Interviewer: The target is the intracellular proteinase inhibitor BsuPI domain-containing protein from Tumebacillus: MKKAMTVLLSCAMLFAFTGCGAKDATTGQSDQPAASQNEVPGLFHKAESNGIEIVLKASKIKQKPNEELTVQAQIRNTTDKTLFVQTTNGCDPGVRISIPTTSGQFVPVQDGEPQMCTEVMGVKELKPNQTIMNTVKLQPQDIKPGTYDIVATVNLTSMDHGMMNTEPPKVIETKAQITIVE

The starting minibinder is: MELVIADDDDLVELINEYEEGGRKFYEYRLKVDGEYYSLYINVLDDDDGEERYLVAVFRNRQLRFLKRADSEEEVVETVKEAIRRLREERRQ

The two are predicted to dock like this:
């Protein structure tokens, strides 16, 4: 049945389902009460640096090599001043998620297809107590058993009121490990 | 957003318009004295219903200029200021 009238404006513009652009309501809803029984625990890691709190979550702390992994990073400005973060491509909302490897790769996917990102650069304001969240799904490709670092990265910059800015951004990272077994 | 810059050697060309996470971006190619830059105009939040903008210029993925503007008219002036400063830097 399709009562497609679910124009879901409540998604606050962020999309939540089957293709209409309003994506989001599913962000941050990574647990399923009934499905959490007998499940491998998820990853939770929290760190703070330079006025930015980073919370890093992953769907599992241990999994098989072929399983999709969901990772979420949320940043929050813990200061009373507006901060500015640089974005590095169209998929970067202000915090980036990566898993470095020496062989194989963790491929970002959307609906099972590799995620495509424009190379657009940008800067966003992050007001006091404001948050930015990034949720990605990663499909392992040729990943061997072992431990891997999930890295969340933020480029923090200062505002220059009309002066030419020659200062590089301050790179803030935090890491947490997952294990691939079998 | 349309930007009218009336200088023979300067170019501001709209490349794309994006909407992500409830925010709107305008991307332009900016040419100043033969050098190319990326100009982004971010429409900031809608507090109190007033439009605010963040004007950013990049070159080689490095932020070169950043300034807030509080109206479309101020965006134009801010872009002109960015152009002047980029030109001054080249002549130093």
């Amino acid at each position: 049945m399709k009562k497609a009238m679910t124009v879901l404006l409540s998604c606050a513009m962020l999309f939540a389902f089957t293709g209409c652009g309003a994506k989001d309501a599913t962000t941050g809803q990574s647990d399923q009460p009934a499905a959490s029984q007998n499940e491998v625990p998820g990853l939770f890691h929290k760190a703070e640096s330079n006025g930015i709190e980073i919370v890093l979550k992953a769907s599992k702390i241990k999994q098989k090599p072929n399983e999709e992994l969901t990772v979420q990073a949320q940043i929050r400005n813990t200061t009373d001043k507006t901060l500015f973060v640089q974005t590095t491509n169209g998929c970067d909302p202000g915090v980036r998620i990566s898993i470095p490897t020496t062989s194989g790769q963790f491929v970002p996917v959307q609906d099972g297809e590799p995620q495509m990102c424009t190379e657009v650069m940008g800067v966003k304001e992050l007001k006091p107590n404001q948050t930015i969240m990034n949720t990605v799904k990663l499909q392992p490709q040729d990943i061997k058993p072992g431990t891997y670092d999930i890295v969340a990265t933020v480029n923090l910059t200062s505002m220059d009121h009309g002066m030419m800015n020659t200062e590089p951004p301050k790179v803030i990272e935090t890491k947490a490990q997952i294990t691939i077994v079998e | 957003m349309e930007l009218v810059i009336a200088d023979d050697d300067d170019l501001v060309e709209l490349i794309n318009e994006y909407e992500e996470g409830g925010r709107k971006f305008y991307e332009y190619r900016l040419k100043v004295d033969g050098e190319y830059y990326s100009l982004y105009i971010n429409v900031l939040d809608d507090d109190d219903g007033e439009e605010r903008y963040l004007v950013a210029v990049f070159r080689n993925r490095q932020l070169r200029f950043l300034k807030r503007a509080d109206s479309e008219e101020e965006v134009v002036e801010t872009v002109k200021e960015a152009i002047r400063r980029l030109r001054e830097e080249r002549r130093q």

Designer: The structures and binding effects here are all computed estimates, not measurements.

Interviewer: Is predicted binding gained or reduced with the binder replacements leucine 44 to arginine and leucine 66 to tyrosine?

Designer: Reduced. In the starting design, our reference, Leu44 rests against the target's Glu125, and Leu66 against its Val123 and Met159. The candidate has no reliable pose, so either larger side chain could be responsible.

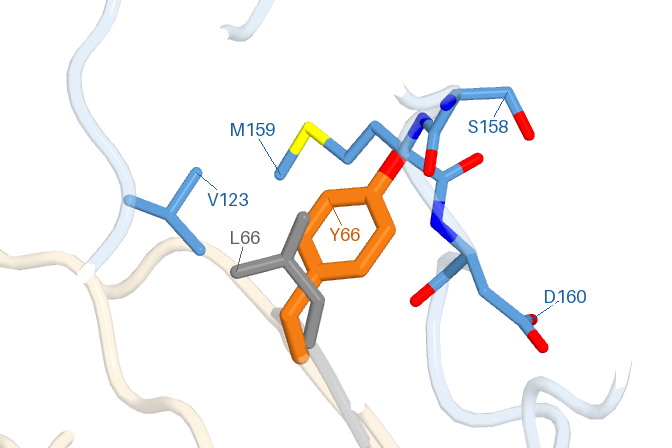
Leucine 66 to tyrosine, overlaid on the earlier pose near target Val123 and Met159, with the old side chain gray, the new orange and target residues blue. Here and below, any dashes link polar atoms that lie close in one sampled model; the text follows the consensus of the predictions, so the two can differ.

Interviewer: Will the target be bound less tightly after phenylalanine 58 to lysine and leucine 86 to phenylalanine?

Designer: Yes, far less tightly, by prediction. Phe58 covers the target's Met121, Gly122 and Val123, while Leu86, on the binder's helix, meets target Met164. The new pose is uncertain, but a charge probably suits that greasy stretch poorly.

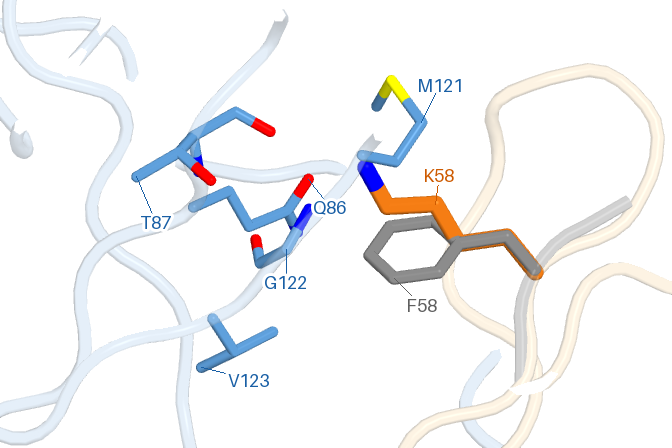
Phenylalanine 58 to lysine, overlaid on the earlier pose near target Met121 to Val123.

Interviewer: Say what arginine 23 to leucine and asparagine 42 to valine do to the interaction.

Designer: They loosen the modelled interaction greatly, leaving no dependable pose. Arg23 only grazes the target's Lys124 and Glu125, and Asn42 its Val123, so the old contacts don't explain the drop.

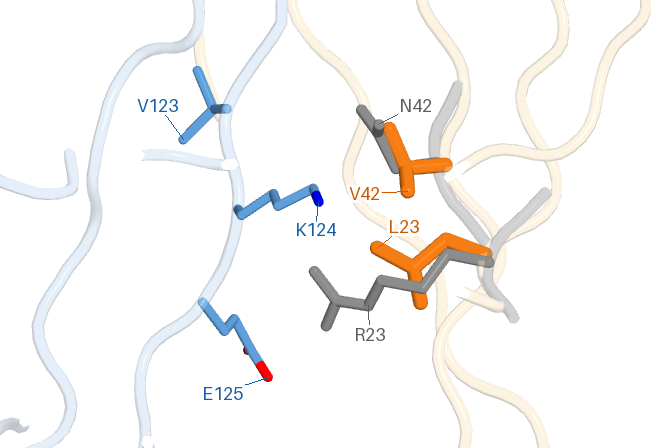
Arginine 23 to leucine and asparagine 42 to valine, overlaid on the earlier pose near target Val123 to Glu125.

Interviewer: How would you classify tyrosine 18 to histidine with arginine 85 to leucine?

Designer: Affinity-enhancing in the prediction, so this becomes the reference. His18 largely withdraws from the target's Val120. Leu85 gives up arginine's hydrogen bond to the target's Gly162 backbone but stays against Met164, a plausible nonpolar match. The binder's Glu20 and Arg23 also gain hydrogen bonds to target Thr118 and Thr87, respectively. Neither replacement can take sole credit.

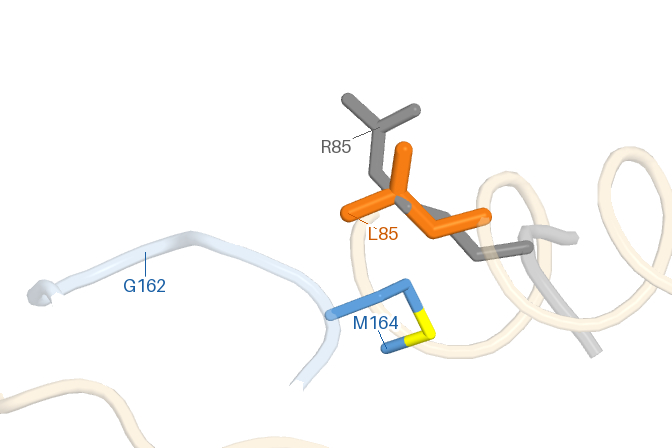
Arginine 85 to leucine, beside target Gly162 and Met164.

Interviewer: Tell me whether asparagine 42 to leucine and phenylalanine 58 to methionine affect binding.

Designer: They seem to: predicted binding weakens sharply, with no trustworthy pose. Methionine is nonpolar but may not replace a flat ring over the target's Met121 to Val123. Losing the binder's polar Asn42 beside target Val123 could also matter.

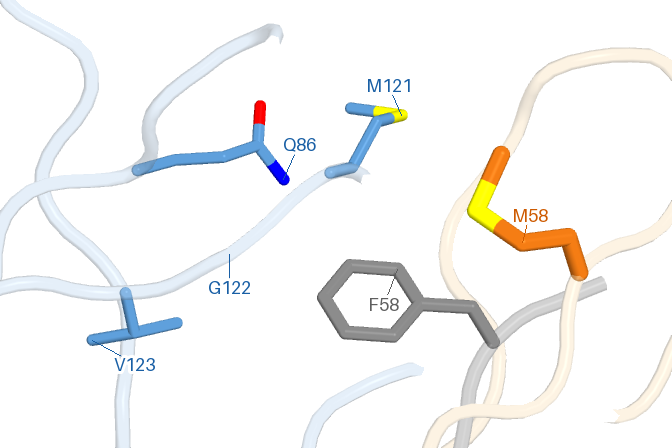
Phenylalanine 58 to methionine, beside target Gln86 and Met121 to Val123.

Interviewer: Imagine the reference with only glycine 22 to glutamate and arginine 23 to isoleucine. How would its affinity compare?

Designer: Far lower, as computed. Arg23 hydrogen-bonds to the target's Thr87 and leans on its Lys124, whereas Ile23 merely brushes its Gly90. Glu22, in a loop, finds no lasting partner. The binder shifts, and its Glu20 and Arg61 lose hydrogen bonds too.

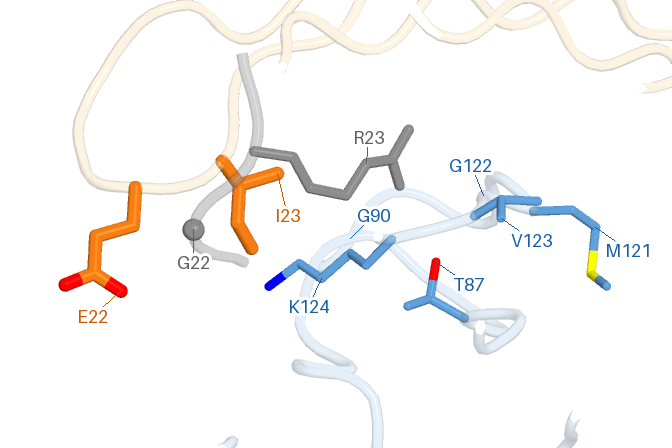
Arginine 23 to isoleucine and glycine 22 to glutamate, near target Thr87, Gly90 and Lys124.

Interviewer: Is binding gained or reduced with leucine 66 to asparagine and lysine 67 to tyrosine?

Designer: Greatly reduced, the prediction says, and the pose is unresolved. Leu66 nestles among the target's Phe84, Val123 and Met159, and neighbouring Lys67 lies against its Gly162. Polar asparagine probably fits that hydrophobic patch badly, though the tyrosine may contribute.

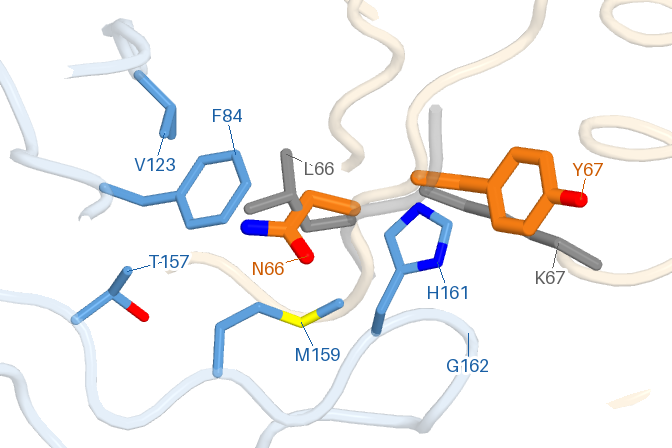
Leucine 66 to asparagine and lysine 67 to tyrosine, overlaid on the earlier pose near target Phe84, Val123, Met159 and Gly162.

Interviewer: Will the target be bound less tightly after glycine 21 to aspartate, arginine 52 to tyrosine and valine 75 to alanine?

Designer: Yes, much less tightly in the model. Tyr52 trades a salt bridge with the target's Glu125 for a hydrogen bond and packing, while Asp21 and Ala75 make no steady target contact. The binder's Leu54 leaves target Phe84, and its Glu20 and Arg23 lose their hydrogen bonds. Alanine might also undermine the helix's packing within the binder.

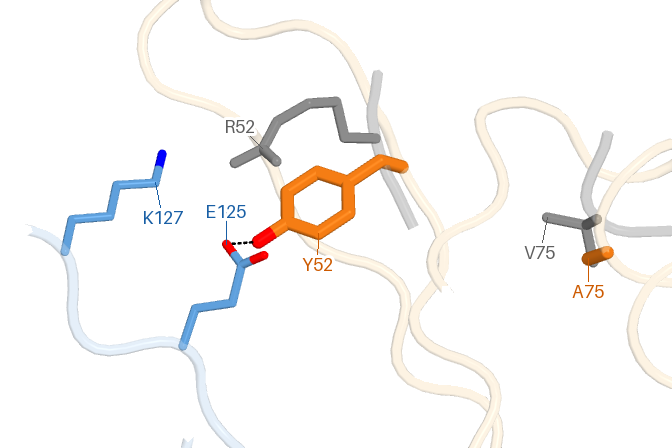
Arginine 52 to tyrosine and valine 75 to alanine, with target Glu125 and Lys127.

Interviewer: What do phenylalanine 25 to methionine, leucine 63 to asparagine and arginine 64 to lysine do to the interaction?

Designer: They loosen it substantially, by prediction. Met25 keeps the contact with target Val120, and Lys64 keeps the backbone pairing with target Asn165. Asn63 hydrogen-bonds to Asn165 but abandons leucine's packing against the target's Gln86 and Val123, which may be the main cost. The binder's Glu20 and Arg23 also lose contacts.

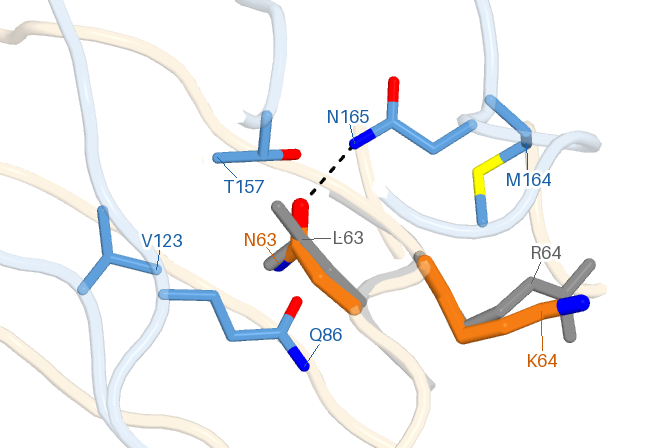
Leucine 63 to asparagine and arginine 64 to lysine, near target Gln86, Val123 and Asn165.

Interviewer: Classify the candidate with leucine 63 to phenylalanine, arginine 64 to tyrosine and lysine 67 to methionine.

Designer: Strongly affinity-reducing, as modelled, with no credible pose. The original residues share a binder strand that meets the target's Gln86, Val123, Asn165 and Gly162. Adjacent rings may crowd it, but that is conjecture.

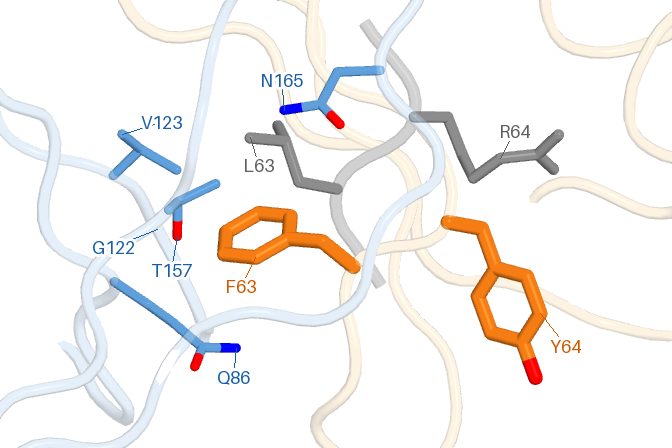
Leucine 63 to phenylalanine and arginine 64 to tyrosine, near target Gln86, Val123 and Asn165.

Interviewer: Do glutamate 20 to threonine and asparagine 42 to arginine affect binding?

Designer: Apparently: predicted binding weakens. The shorter Thr20 loses the hydrogen bond to target Thr118. Arg42 reaches the target's Val123 backbone and Lys124, but the pose shifts and the binder's Arg23 loses its hold on target Thr87 and Lys124. The new contacts seemingly don't compensate.

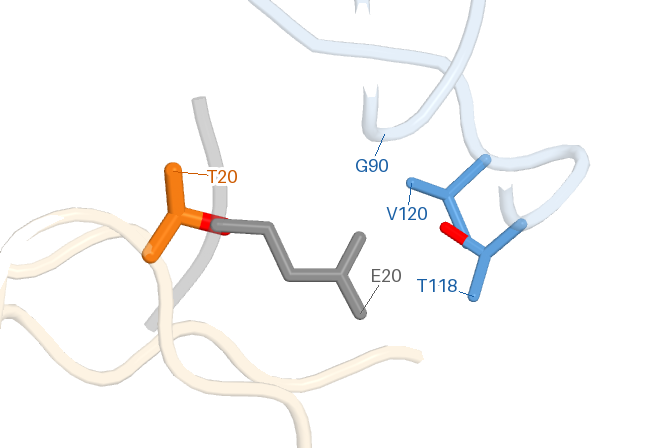
Glutamate 20 to threonine, near target Gly90, Thr118 and Val120.

Interviewer: Suppose the reference changes only by tyrosine 40 to alanine and arginine 68 to methionine. How does affinity compare?

Designer: Expected affinity is comparable, and the reference stays. Ala40 loses tyrosine's hydrogen bond and most packing with target Met121, and Met68 loses the salt bridge to target Glu125. The binder shifts and loses its Glu20 and Arg23 contacts. Perhaps in compensation, its Glu27 meets target Val120, while its Asn42 and Arg64 gain hydrogen bonds to the backbone of target Val123 and Asn165.

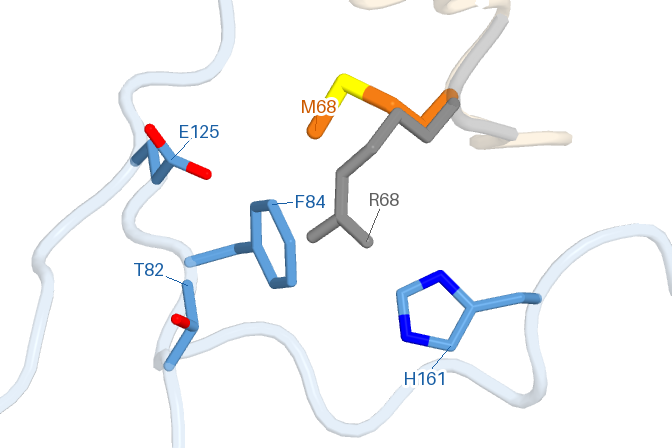
Arginine 68 to methionine, near target Phe84, Glu125 and His161.

Interviewer: Is binding gained or reduced with phenylalanine 58 to histidine, phenylalanine 65 to arginine and glutamate 89 to lysine?

Designer: Heavily reduced in the prediction, without a settled pose. Phe58 covers the target's Met121 to Val123, and Phe65 its Gly162 and Met164, which Glu89 only skims. Making both hydrophobic residues polar is the likely problem.

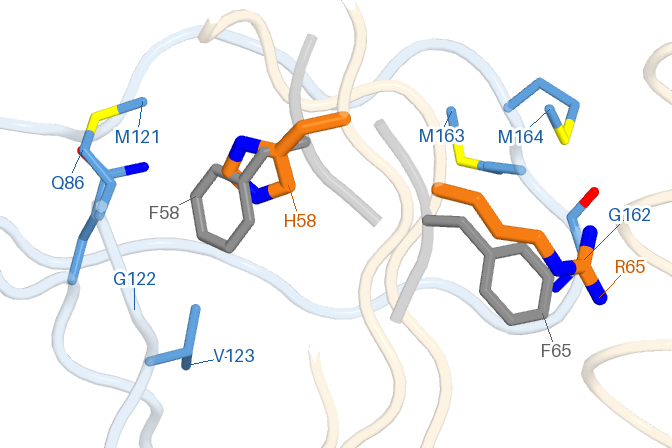
Phenylalanine 65 to arginine and phenylalanine 58 to histidine, near target Met121 to Val123, Gly162 and Met164.

Interviewer: Will the target be bound less tightly after tyrosine 40 to valine and arginine 52 to lysine?

Designer: No, more tightly, by prediction, and this becomes the reference. Val40 makes only glancing contact with the target's Val120 and Met121. Lys52 loses the salt bridge to target Glu125 but also escapes possible repulsion from target Lys127. The binder's Glu20 loses its hydrogen bond, while its Glu27, Asn42 and Arg64 gain the same contacts as with alanine at 40. A smaller residue there may let the binder settle differently.

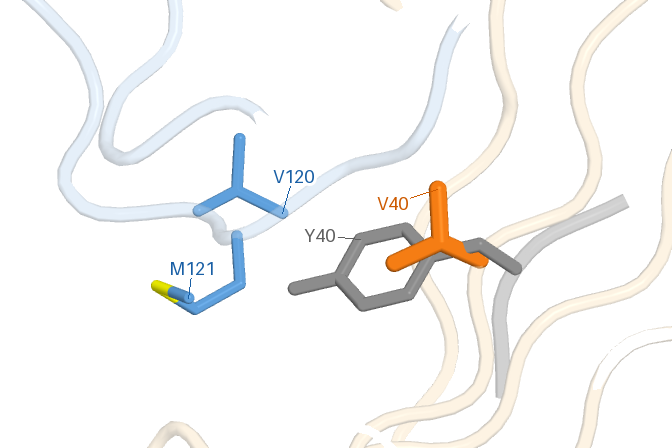
Tyrosine 40 to valine, beside target Val120 and Met121.

Interviewer: Say what glutamate 20 to histidine and glutamate 27 to phenylalanine do to the interaction.

Designer: They loosen the computed interaction. Position 20 moves from the target's Gly90 to its Pro93, and Phe27 touches target Val120 as glutamate did. The binder's Phe25 loses Val120, perhaps displaced by the new ring, and its Arg23 leaves target Lys124.

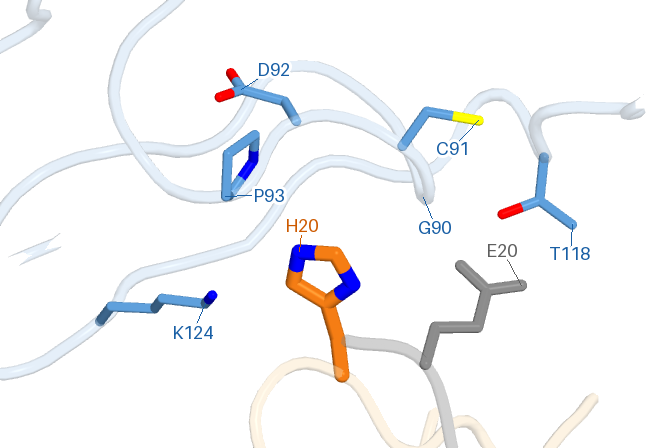
Glutamate 20 to histidine, near target Gly90 and Pro93.

Interviewer: How do you classify leucine 54 to phenylalanine, arginine 64 to lysine and phenylalanine 65 to isoleucine together?

Designer: Markedly affinity-reducing, as predicted. Phe54 keeps the target's Phe84 but swaps its Val123 for Glu125, and Ile65 moves from its Gly162 to Met164. Lys64 retains backbone pairing with target Asn165, yet loses arginine's additional hydrogen bond there and its Met164 contact. The binder's Asp46 also loses a salt bridge to target Lys127. The cost may be shared.

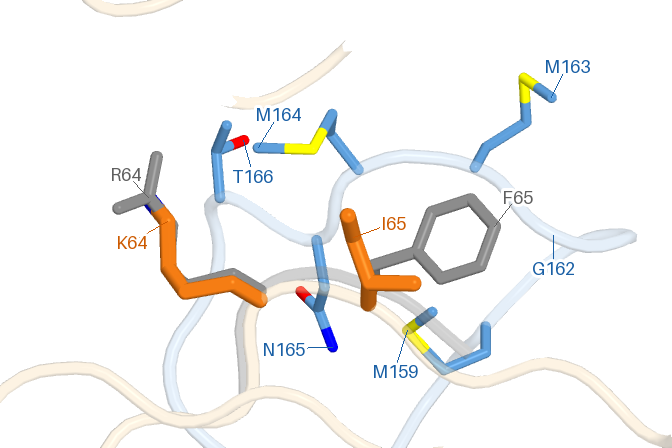
Arginine 64 to lysine and phenylalanine 65 to isoleucine, near target Gly162, Met164 and Asn165.

Interviewer: Tell me whether alanine 6 to glycine, glycine 21 to aspartate and arginine 68 to tyrosine affect binding.

Designer: They seem to: predicted binding improves, and all are kept. Tyr68 replaces the salt bridge to target Glu125 with a hydrogen bond, and lays its ring against the target's Phe84, Glu125 and Met159. The pose shifts, and the binder's Glu20 and Asp46 lose contacts. The loop positions 6 and 21 have no steady target contact before or after, so tyrosine is the likeliest contributor, though it is never tested alone.

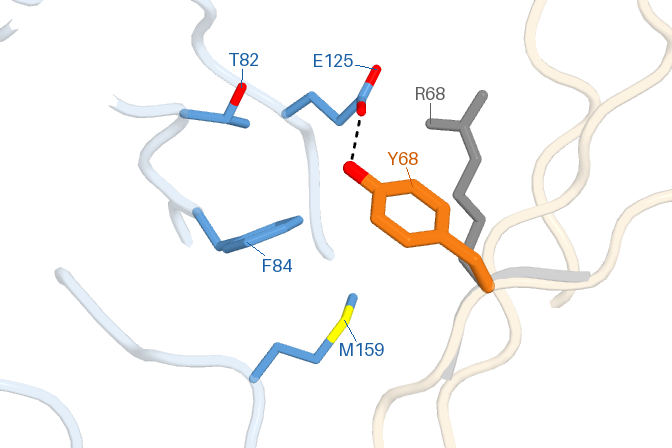
Arginine 68 to tyrosine, with the old binder overlaid on the new pose, near target Phe84, Glu125 and Met159.

Interviewer: Which design is best overall?

Designer: That last candidate, with a confidently modelled interface and far better predicted binding than the start. It carries Gly6, His18, Asp21, Val40, Lys52, Tyr68 and Leu85: MELVIGDDDDLVELINEHEEDGRKFYEYRLKVDGEYYSLVINVLDDDDGEEKYLVAVFRNRQLRFLKYADSEEEVVETVKEAIRLLREERRQ

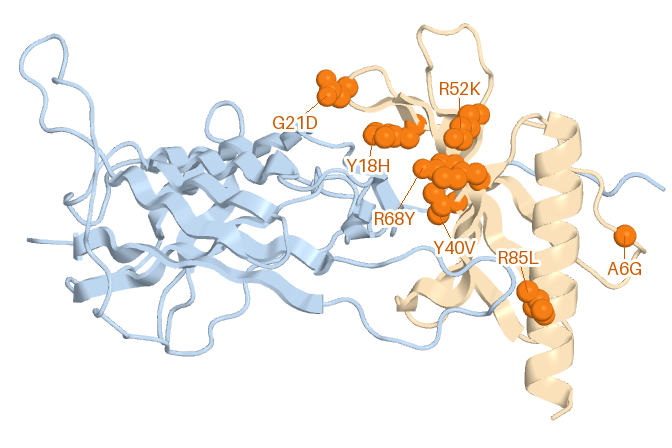
The final complex, with the target pale blue, the binder pale orange and side chains that differ from the start as orange spheres.

Interviewer: What does this target want from a binder?

Designer: The predictions favor hydrophobic cover around the target's Val123: phenylalanine at binder position 58 and leucines at 54, 63 and 66. Tyrosine at 68 extends that cover over the target's Phe84 and Met159 while offering its Glu125 a hydroxyl. The binder's Phe65, Leu85 and Leu86 gather around target Met164, and its Phe25 and Glu27 meet target Val120. Polar side chains at Asn42, Arg61 and Arg64 anchor the binder to the target's backbone, and position 40 can be small.

The predictions disfavor polar replacements at 58, 63, 65 or 66, rings at 54, 63 or 66, and replacing Arg23, Asn42 or Arg64. Salt bridges to target Glu125 look dispensable. Because every candidate combines replacements, each single-position preference remains an inference.